Substitutions in a minibinder against a DotD/TraH family lipoprotein

The target is a DotD/TraH family lipoprotein from Betaproteobacteria, and the binder is an 86-residue helical protein.

Target sequence: MKTMKLSTAVAPLMLALALAGCATKPTNEVTPDSEAYARQIILEKVDAAVQAQRDLAATTAEGQQQILRRQAALDADEVDIDYLGKPQPLLEAVAYRYGYKYVETGKRGDLKTVNIRVTKRPVVEVLRDVGYQIDSGADVVLDKDAKIIRLIYKKG

Starting binder: SEEKEKQNFRAIFQIMKRMLKSLIKKTEDEEKKKQYKKLLKKAENLEKALENGMSLEDIEKKLDKILESLEFQDAYFDHMFRQLSQ

The site comprises the target's helical stretch from Asp33 to Gln53, a strand around Tyr83 and a helix containing Ala93 and Tyr96. Every structure and binding outcome described here is computed rather than measured. Each candidate is made from, and compared with, the best design so far, termed the working design. Substituted residues are the binder's, and the residues they contact are the target's.

(1) E51Q/E60H/S69Q alters Glu51, which grazes target Asn28, Glu60, which has no steady contact, and Ser69, which grazes Gln53. Predicted affinity decreases sharply, and the candidate is discarded. The model cannot place this binder with confidence, and the sparse original contacts do not explain why.

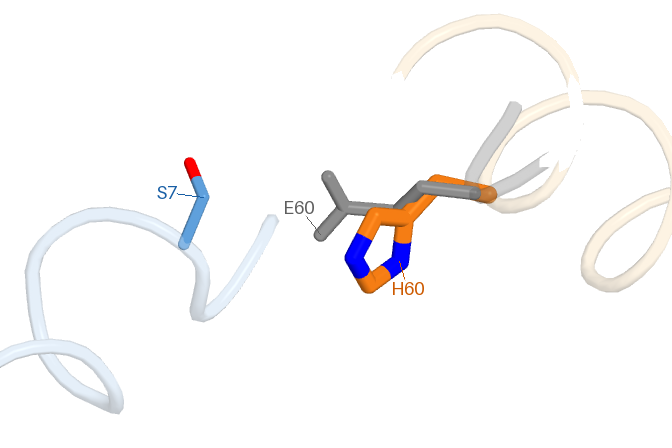
E60H near target Ser7, overlaid on the earlier pose, with the old side chain gray, the new one orange and target residues blue, as in all close-ups. Throughout, dashed lines are the polar contacts of just the one model drawn; only those that persist from model to model count as bonds in the text.

(2) Q73V/F81L changes two residues in helix 4. Gln73 packs against target Ala49, Val50 and Tyr96, and Phe81 against Ile81, Ala93, Val94 and Arg97. The binder is predicted to hold the target more tightly, and this becomes the working design. Val73 retains Tyr96 and Leu81 retains Ala93, while binder Glu68 loses its packing on Ala49. Compact aliphatic groups may fit this surface more easily, but the reduced contacts do not explain the gain.

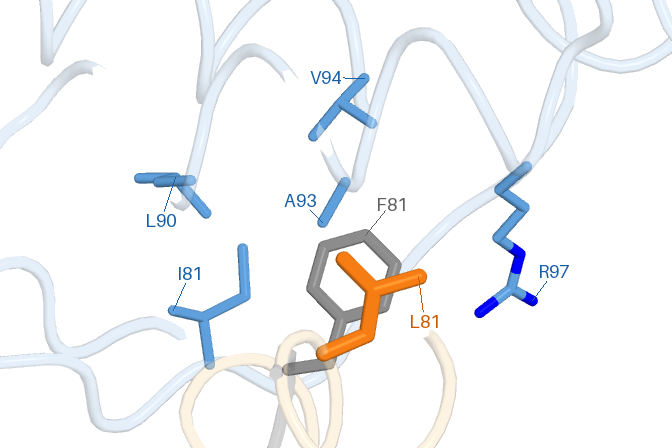
F81L with target Ile81, Leu90, Ala93, Val94 and Arg97.

(3) Q14L/R18W/D74E replaces Gln14, which rests on target Val30, Arg18, which forms a salt bridge with Glu35 close to the like-charged Arg39, and Asp74, which hydrogen-bonds to Tyr96. The variant shows poorer predicted binding and is dropped. Leu14 adds Pro26, Trp18 meets Leu19, Cys22, Thr24 and Lys25, and Glu74 only brushes Tyr96. The new packing toward the target's N-terminus may not repay the lost polar bonds.

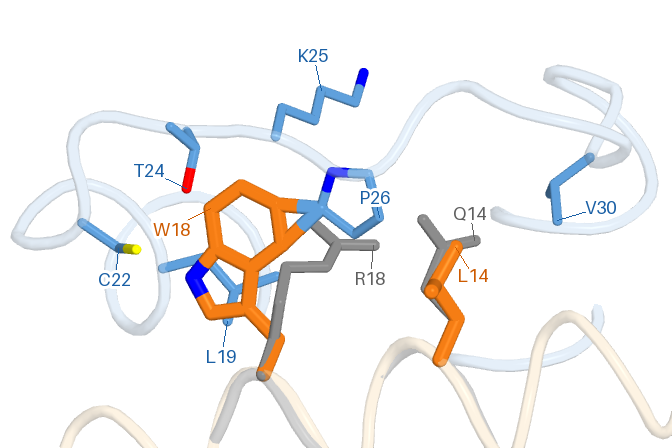
R18W and Q14L with target Leu19, Cys22, Thr24, Lys25, Pro26 and Val30, the old binder overlaid on the new pose.

(4) L70M replaces a leucine in slight contact with target Gln53 and Tyr96. Introducing it leaves predicted affinity essentially unchanged, so Leu70 stays. Met70 packs against Gln53, but this peripheral contact appears to be worth little.

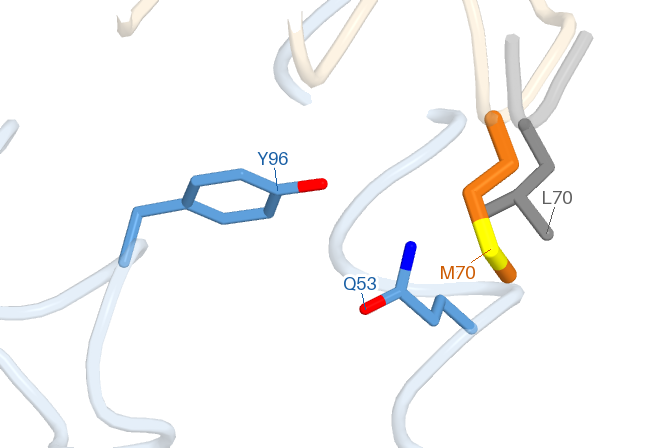
L70M with target Gln53 and Tyr96.

(5) In N8H/L70Q/Y76V, the original Asn8 hydrogen-bonds to target Ser34 and packs against Tyr37, Leu70 grazes Gln53 and Tyr96, and Tyr76 covers Ile42 and Val46. Computed affinity decreases, and the working design stands. His8 touches the same partners without the hydrogen bond, Gln70 makes only glancing contacts, and Val76 scarcely reaches Val46. Binder Phe77 also loses Val46. Uncovering this hydrophobic patch is a plausible cost, although no substitution is isolated.

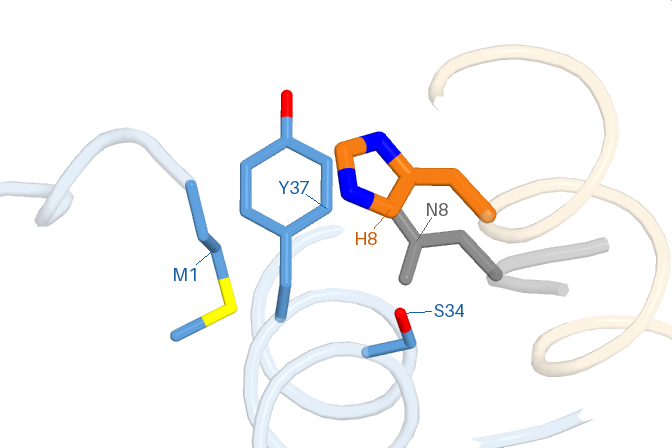
N8H with target Met1, Ser34 and Tyr37.

(6) V73Q/F77T/Q83M alters Val73, which lies on target Tyr96, and Phe77, which packs against Val46, Val50, Glu92, Ala93 and Tyr96. It also replaces Gln83, which touches Tyr83 and makes a backbone hydrogen bond with Asp82. The modelled binder holds the target far more loosely and is set aside. Gln73 meets Ala49 and hydrogen-bonds to Gln53, Met83 packs against Tyr83, Pro89 and Ala93, and Thr77 keeps only Tyr96. Binder Asp74 loses its hydrogen bond. Threonine is probably too small and polar to replace the ring, though the other changes may contribute.

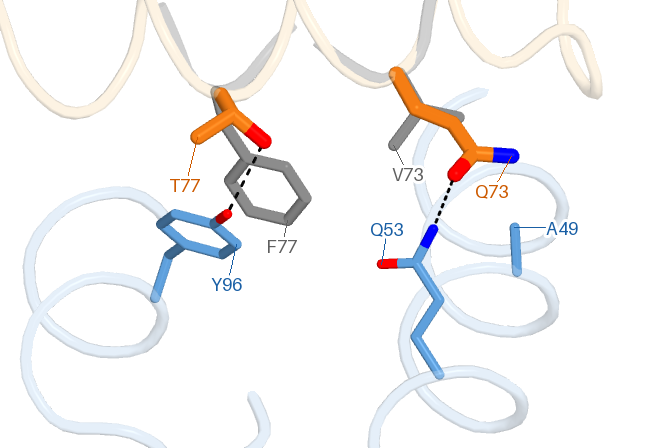
F77T and V73Q with target Ala49, Gln53 and Tyr96, the old binder overlaid on the new pose.

(7) R18N removes the arginine that pairs with target Glu35 beside Arg39. The variant shows about the same predicted binding and is not adopted. Asn18 has no steady partner. Attraction to Glu35 and repulsion from Arg39 may roughly cancel, which also suggests that losing this salt bridge is not the main problem in candidate 3.

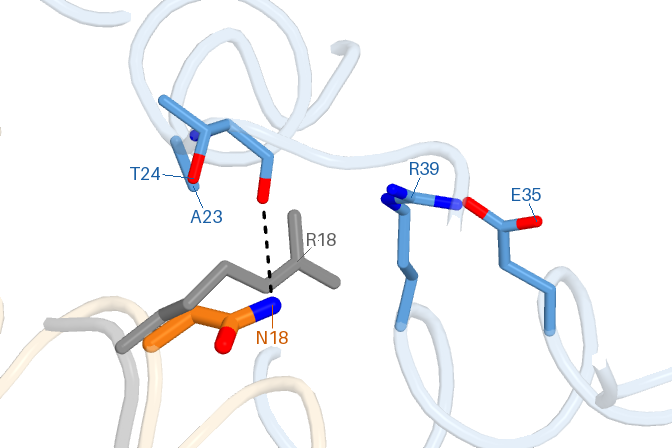
R18N with target Ala23, Thr24, Glu35 and Arg39.

(8) M80I replaces a helix 4 methionine that only skims target Ala93. Introducing it increases predicted affinity, and it joins the working design. Ile80 packs against Tyr83, Pro89 and Ala93. The branched, less flexible side chain likely fills this nonpolar corner between strand and helix more snugly.

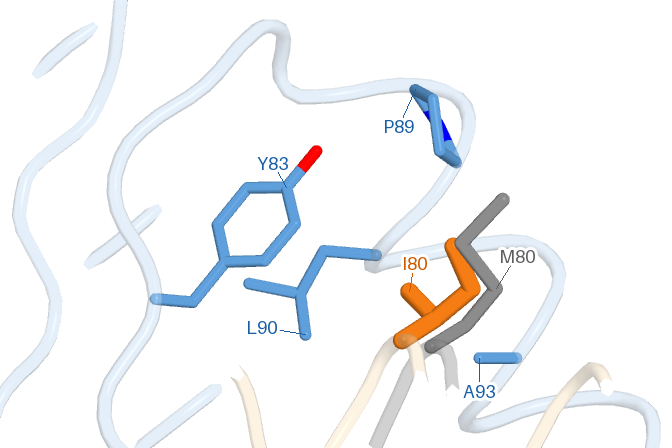
M80I with target Tyr83, Pro89, Leu90 and Ala93.

(9) S1A/Q14H changes Ser1, which lacks a steady contact, and Gln14, here only lightly touching target Val30. Predicted affinity is roughly maintained, and neither substitution is kept. Neither new residue engages the target steadily, while binder Gln7 and Arg10 gain hydrogen bonds to the Glu29 backbone and Asn28, respectively. This edge of the interface seems to contribute little.

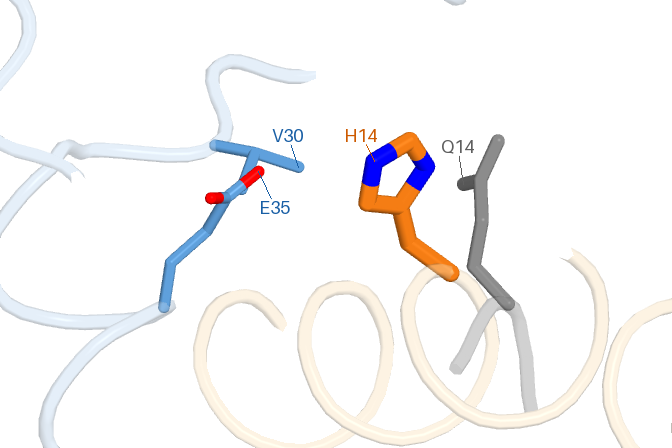
Q14H with target Val30 and Glu35.

(10) F77A removes the ring lying among target Val46, Val50, Glu92, Ala93 and Tyr96. The binder is expected to hold the target much more loosely, so Phe77 is retained. Ala77 touches only Ala93 and Arg97. Binder Asp74 trades its Tyr96 hydrogen bond for salt bridges with Arg70 and Arg97, and binder Ile80 loses Tyr83. Consistent with candidate 6, a large hydrophobic group here appears to bridge the target's two helices and position its neighbors, a role the new salt bridges do not replace.

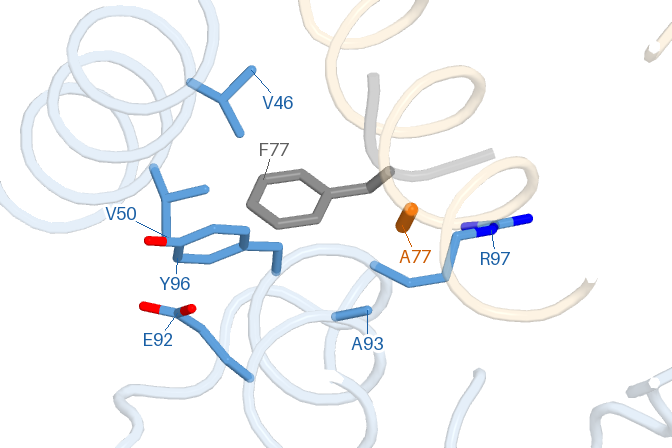
F77A with target Val46, Val50, Glu92, Ala93, Tyr96 and Arg97.

(11) K4Y/E60W/Q83W replaces Lys4, which brushes target Thr8, Thr31, Asp33 and Ser34, Glu60, which has no steady partner, and Gln83, which engages Asp82 and Tyr83. The variant shows poorer computed binding and is not pursued. Tyr4 grazes Cys22, and Trp60 packs against Ile41 and Lys45. Trp83 touches Asp82 but loses the backbone hydrogen bond and the Tyr83 contact. Added aromatic bulk may not compensate for disturbed pairing with the strand.

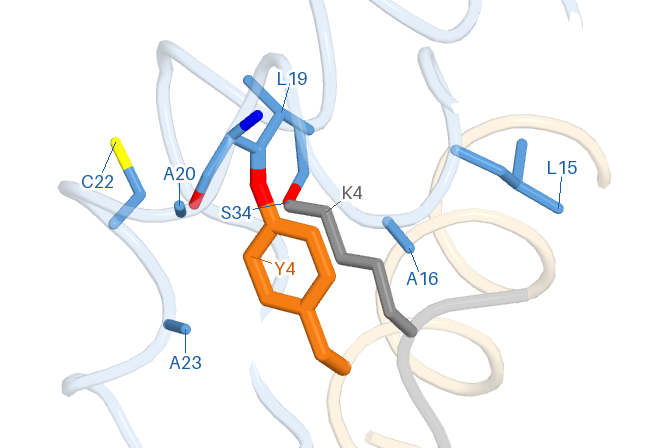
K4Y with target Leu15, Ala16, Leu19, Ala20, Cys22, Ala23 and Ser34.

(12) E28K/E68M/L84G alters Glu28, which has no steady contact, Glu68, which skims target Lys45, Ala49 and Gln53, and Leu84, which grazes Asp82. Introducing the set increases predicted affinity, and all three are carried forward. Lys28 remains unengaged, Met68 packs against Lys45, Ala48 and Ala49, and Gly84 makes a backbone hydrogen bond with Asp82. Methionine plausibly suits the alanines and the lysine's hydrocarbon stem better than a carboxylate does, but its share of the gain is unresolved.

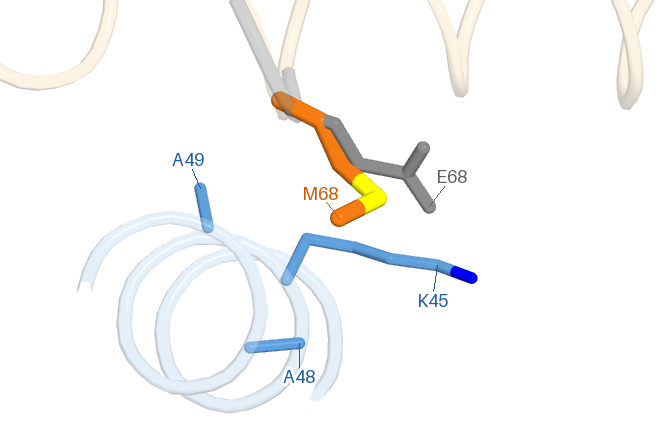
E68M with target Lys45, Ala48 and Ala49.

(13) D64S replaces an aspartate that packs against target Lys45 and forms a salt bridge with it. Modelled affinity is approximately maintained, and Asp64 stays. Ser64 hydrogen-bonds to the same lysine, suggesting that a neutral polar partner suffices.

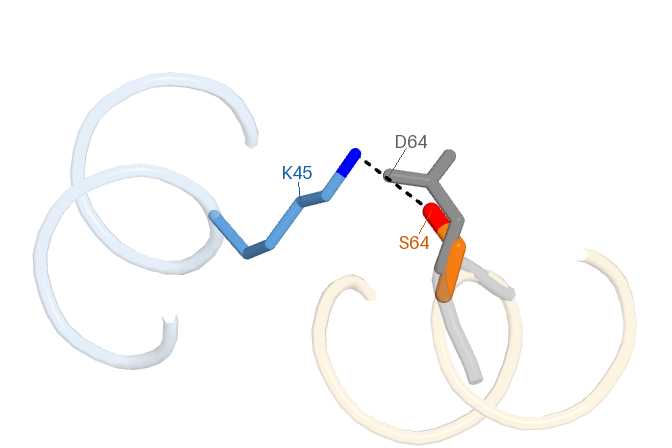
D64S with target Lys45.

(14) M68Q/R82K/G84L changes Met68, which lies on target Lys45, Ala48 and Ala49, Arg82, which brushes Asp82, and Gly84, whose backbone bonds to Asp82. The binder is predicted to hold the target more loosely, and the working design is kept. Gln68 loses Ala48, and Lys82 has no steady contact. Leu84 packs against Ile81 and Asp82 and preserves the backbone bond, which therefore does not require glycine. Reduced nonpolar packing at position 68 is one possible cause.

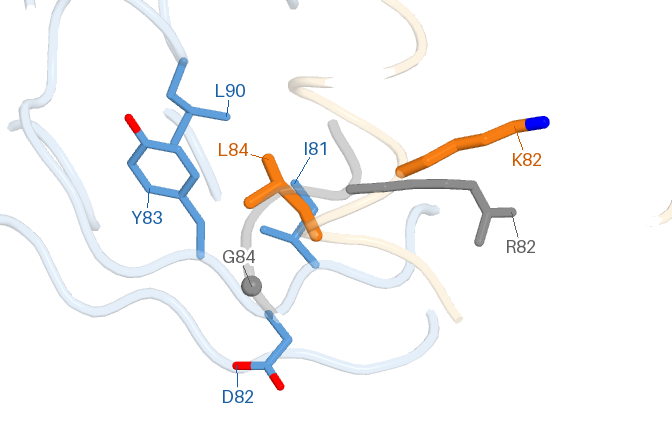
G84L and R82K with target Ile81, Asp82, Tyr83 and Leu90, the old binder overlaid on the new pose.

(15) Q35S/L70E/Q83G replaces Gln35, which has no steady contact, Leu70, which grazes target Gln53 and Tyr96, and Gln83, which engages Asp82 and Tyr83. The variant shows little change in predicted binding and is not adopted. Ser35 stays unengaged, and Glu70 packs against Gln53. Gly83 loses Tyr83 but keeps the backbone bond to Asp82, although binder Gly84 loses its own. The backbone at position 83 may matter more than the side chain.

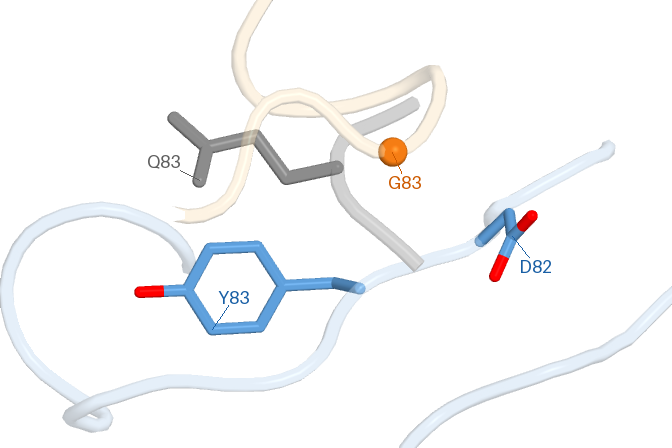
Q83G with target Asp82 and Tyr83.

The best design is candidate 12, which carries E28K/E68M/Q73V/M80I/L81L-independent changes aside, the full set E28K/E68M/Q73V/M80I/F81L/L84G. Its interface is modelled with confidence, and it is predicted to bind far better than the starting binder.

Final binder: SEEKEKQNFRAIFQIMKRMLKSLIKKTKDEEKKKQYKKLLKKAENLEKALENGMSLEDIEKKLDKILMSLEFVDAYFDHILRQGSQ

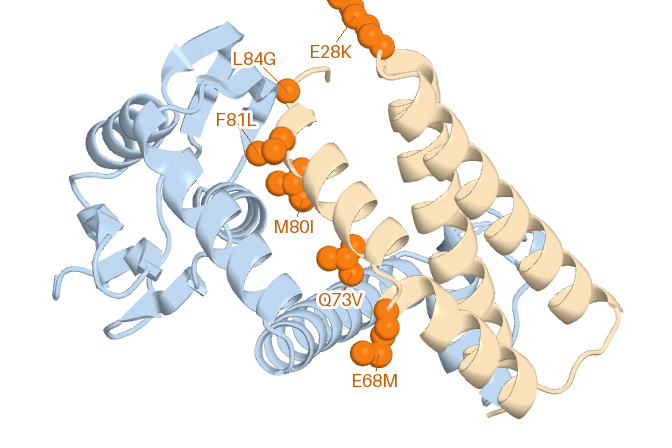
The final complex, with the target pale blue, the binder pale orange and side chains that differ from the start shown as orange spheres.

The predictions favor a hydrophobic face on binder helix 4. The clearest preferences are for a large ring at position 77, spanning target Val46, Val50, Ala93 and Tyr96, and for isoleucine at 80, against target Tyr83, Pro89 and Ala93. Evidence from combined substitutions also supports compact aliphatic residues at 73 and 81, an aromatic at 76 over target Ile42 and Val46, and methionine at 68 against target Ala48 and Ala49. Binder Ile12, Ile15 and Phe72 also cover target Ile42 but are untested.

The favored models retain hydrogen bonds from binder Asn8 to target Ser34, from binder Asp74 to target Tyr96, and from the binder's C-terminal backbone to target Asp82. The salt bridges at binder positions 18 and 64 appear individually dispensable, and position 70 seems tolerant. The predictions argue most strongly against shrinking Phe77 and, more tentatively, against shrinking Tyr76, giving up these hydrogen bonds or adding bulky aromatics at the periphery.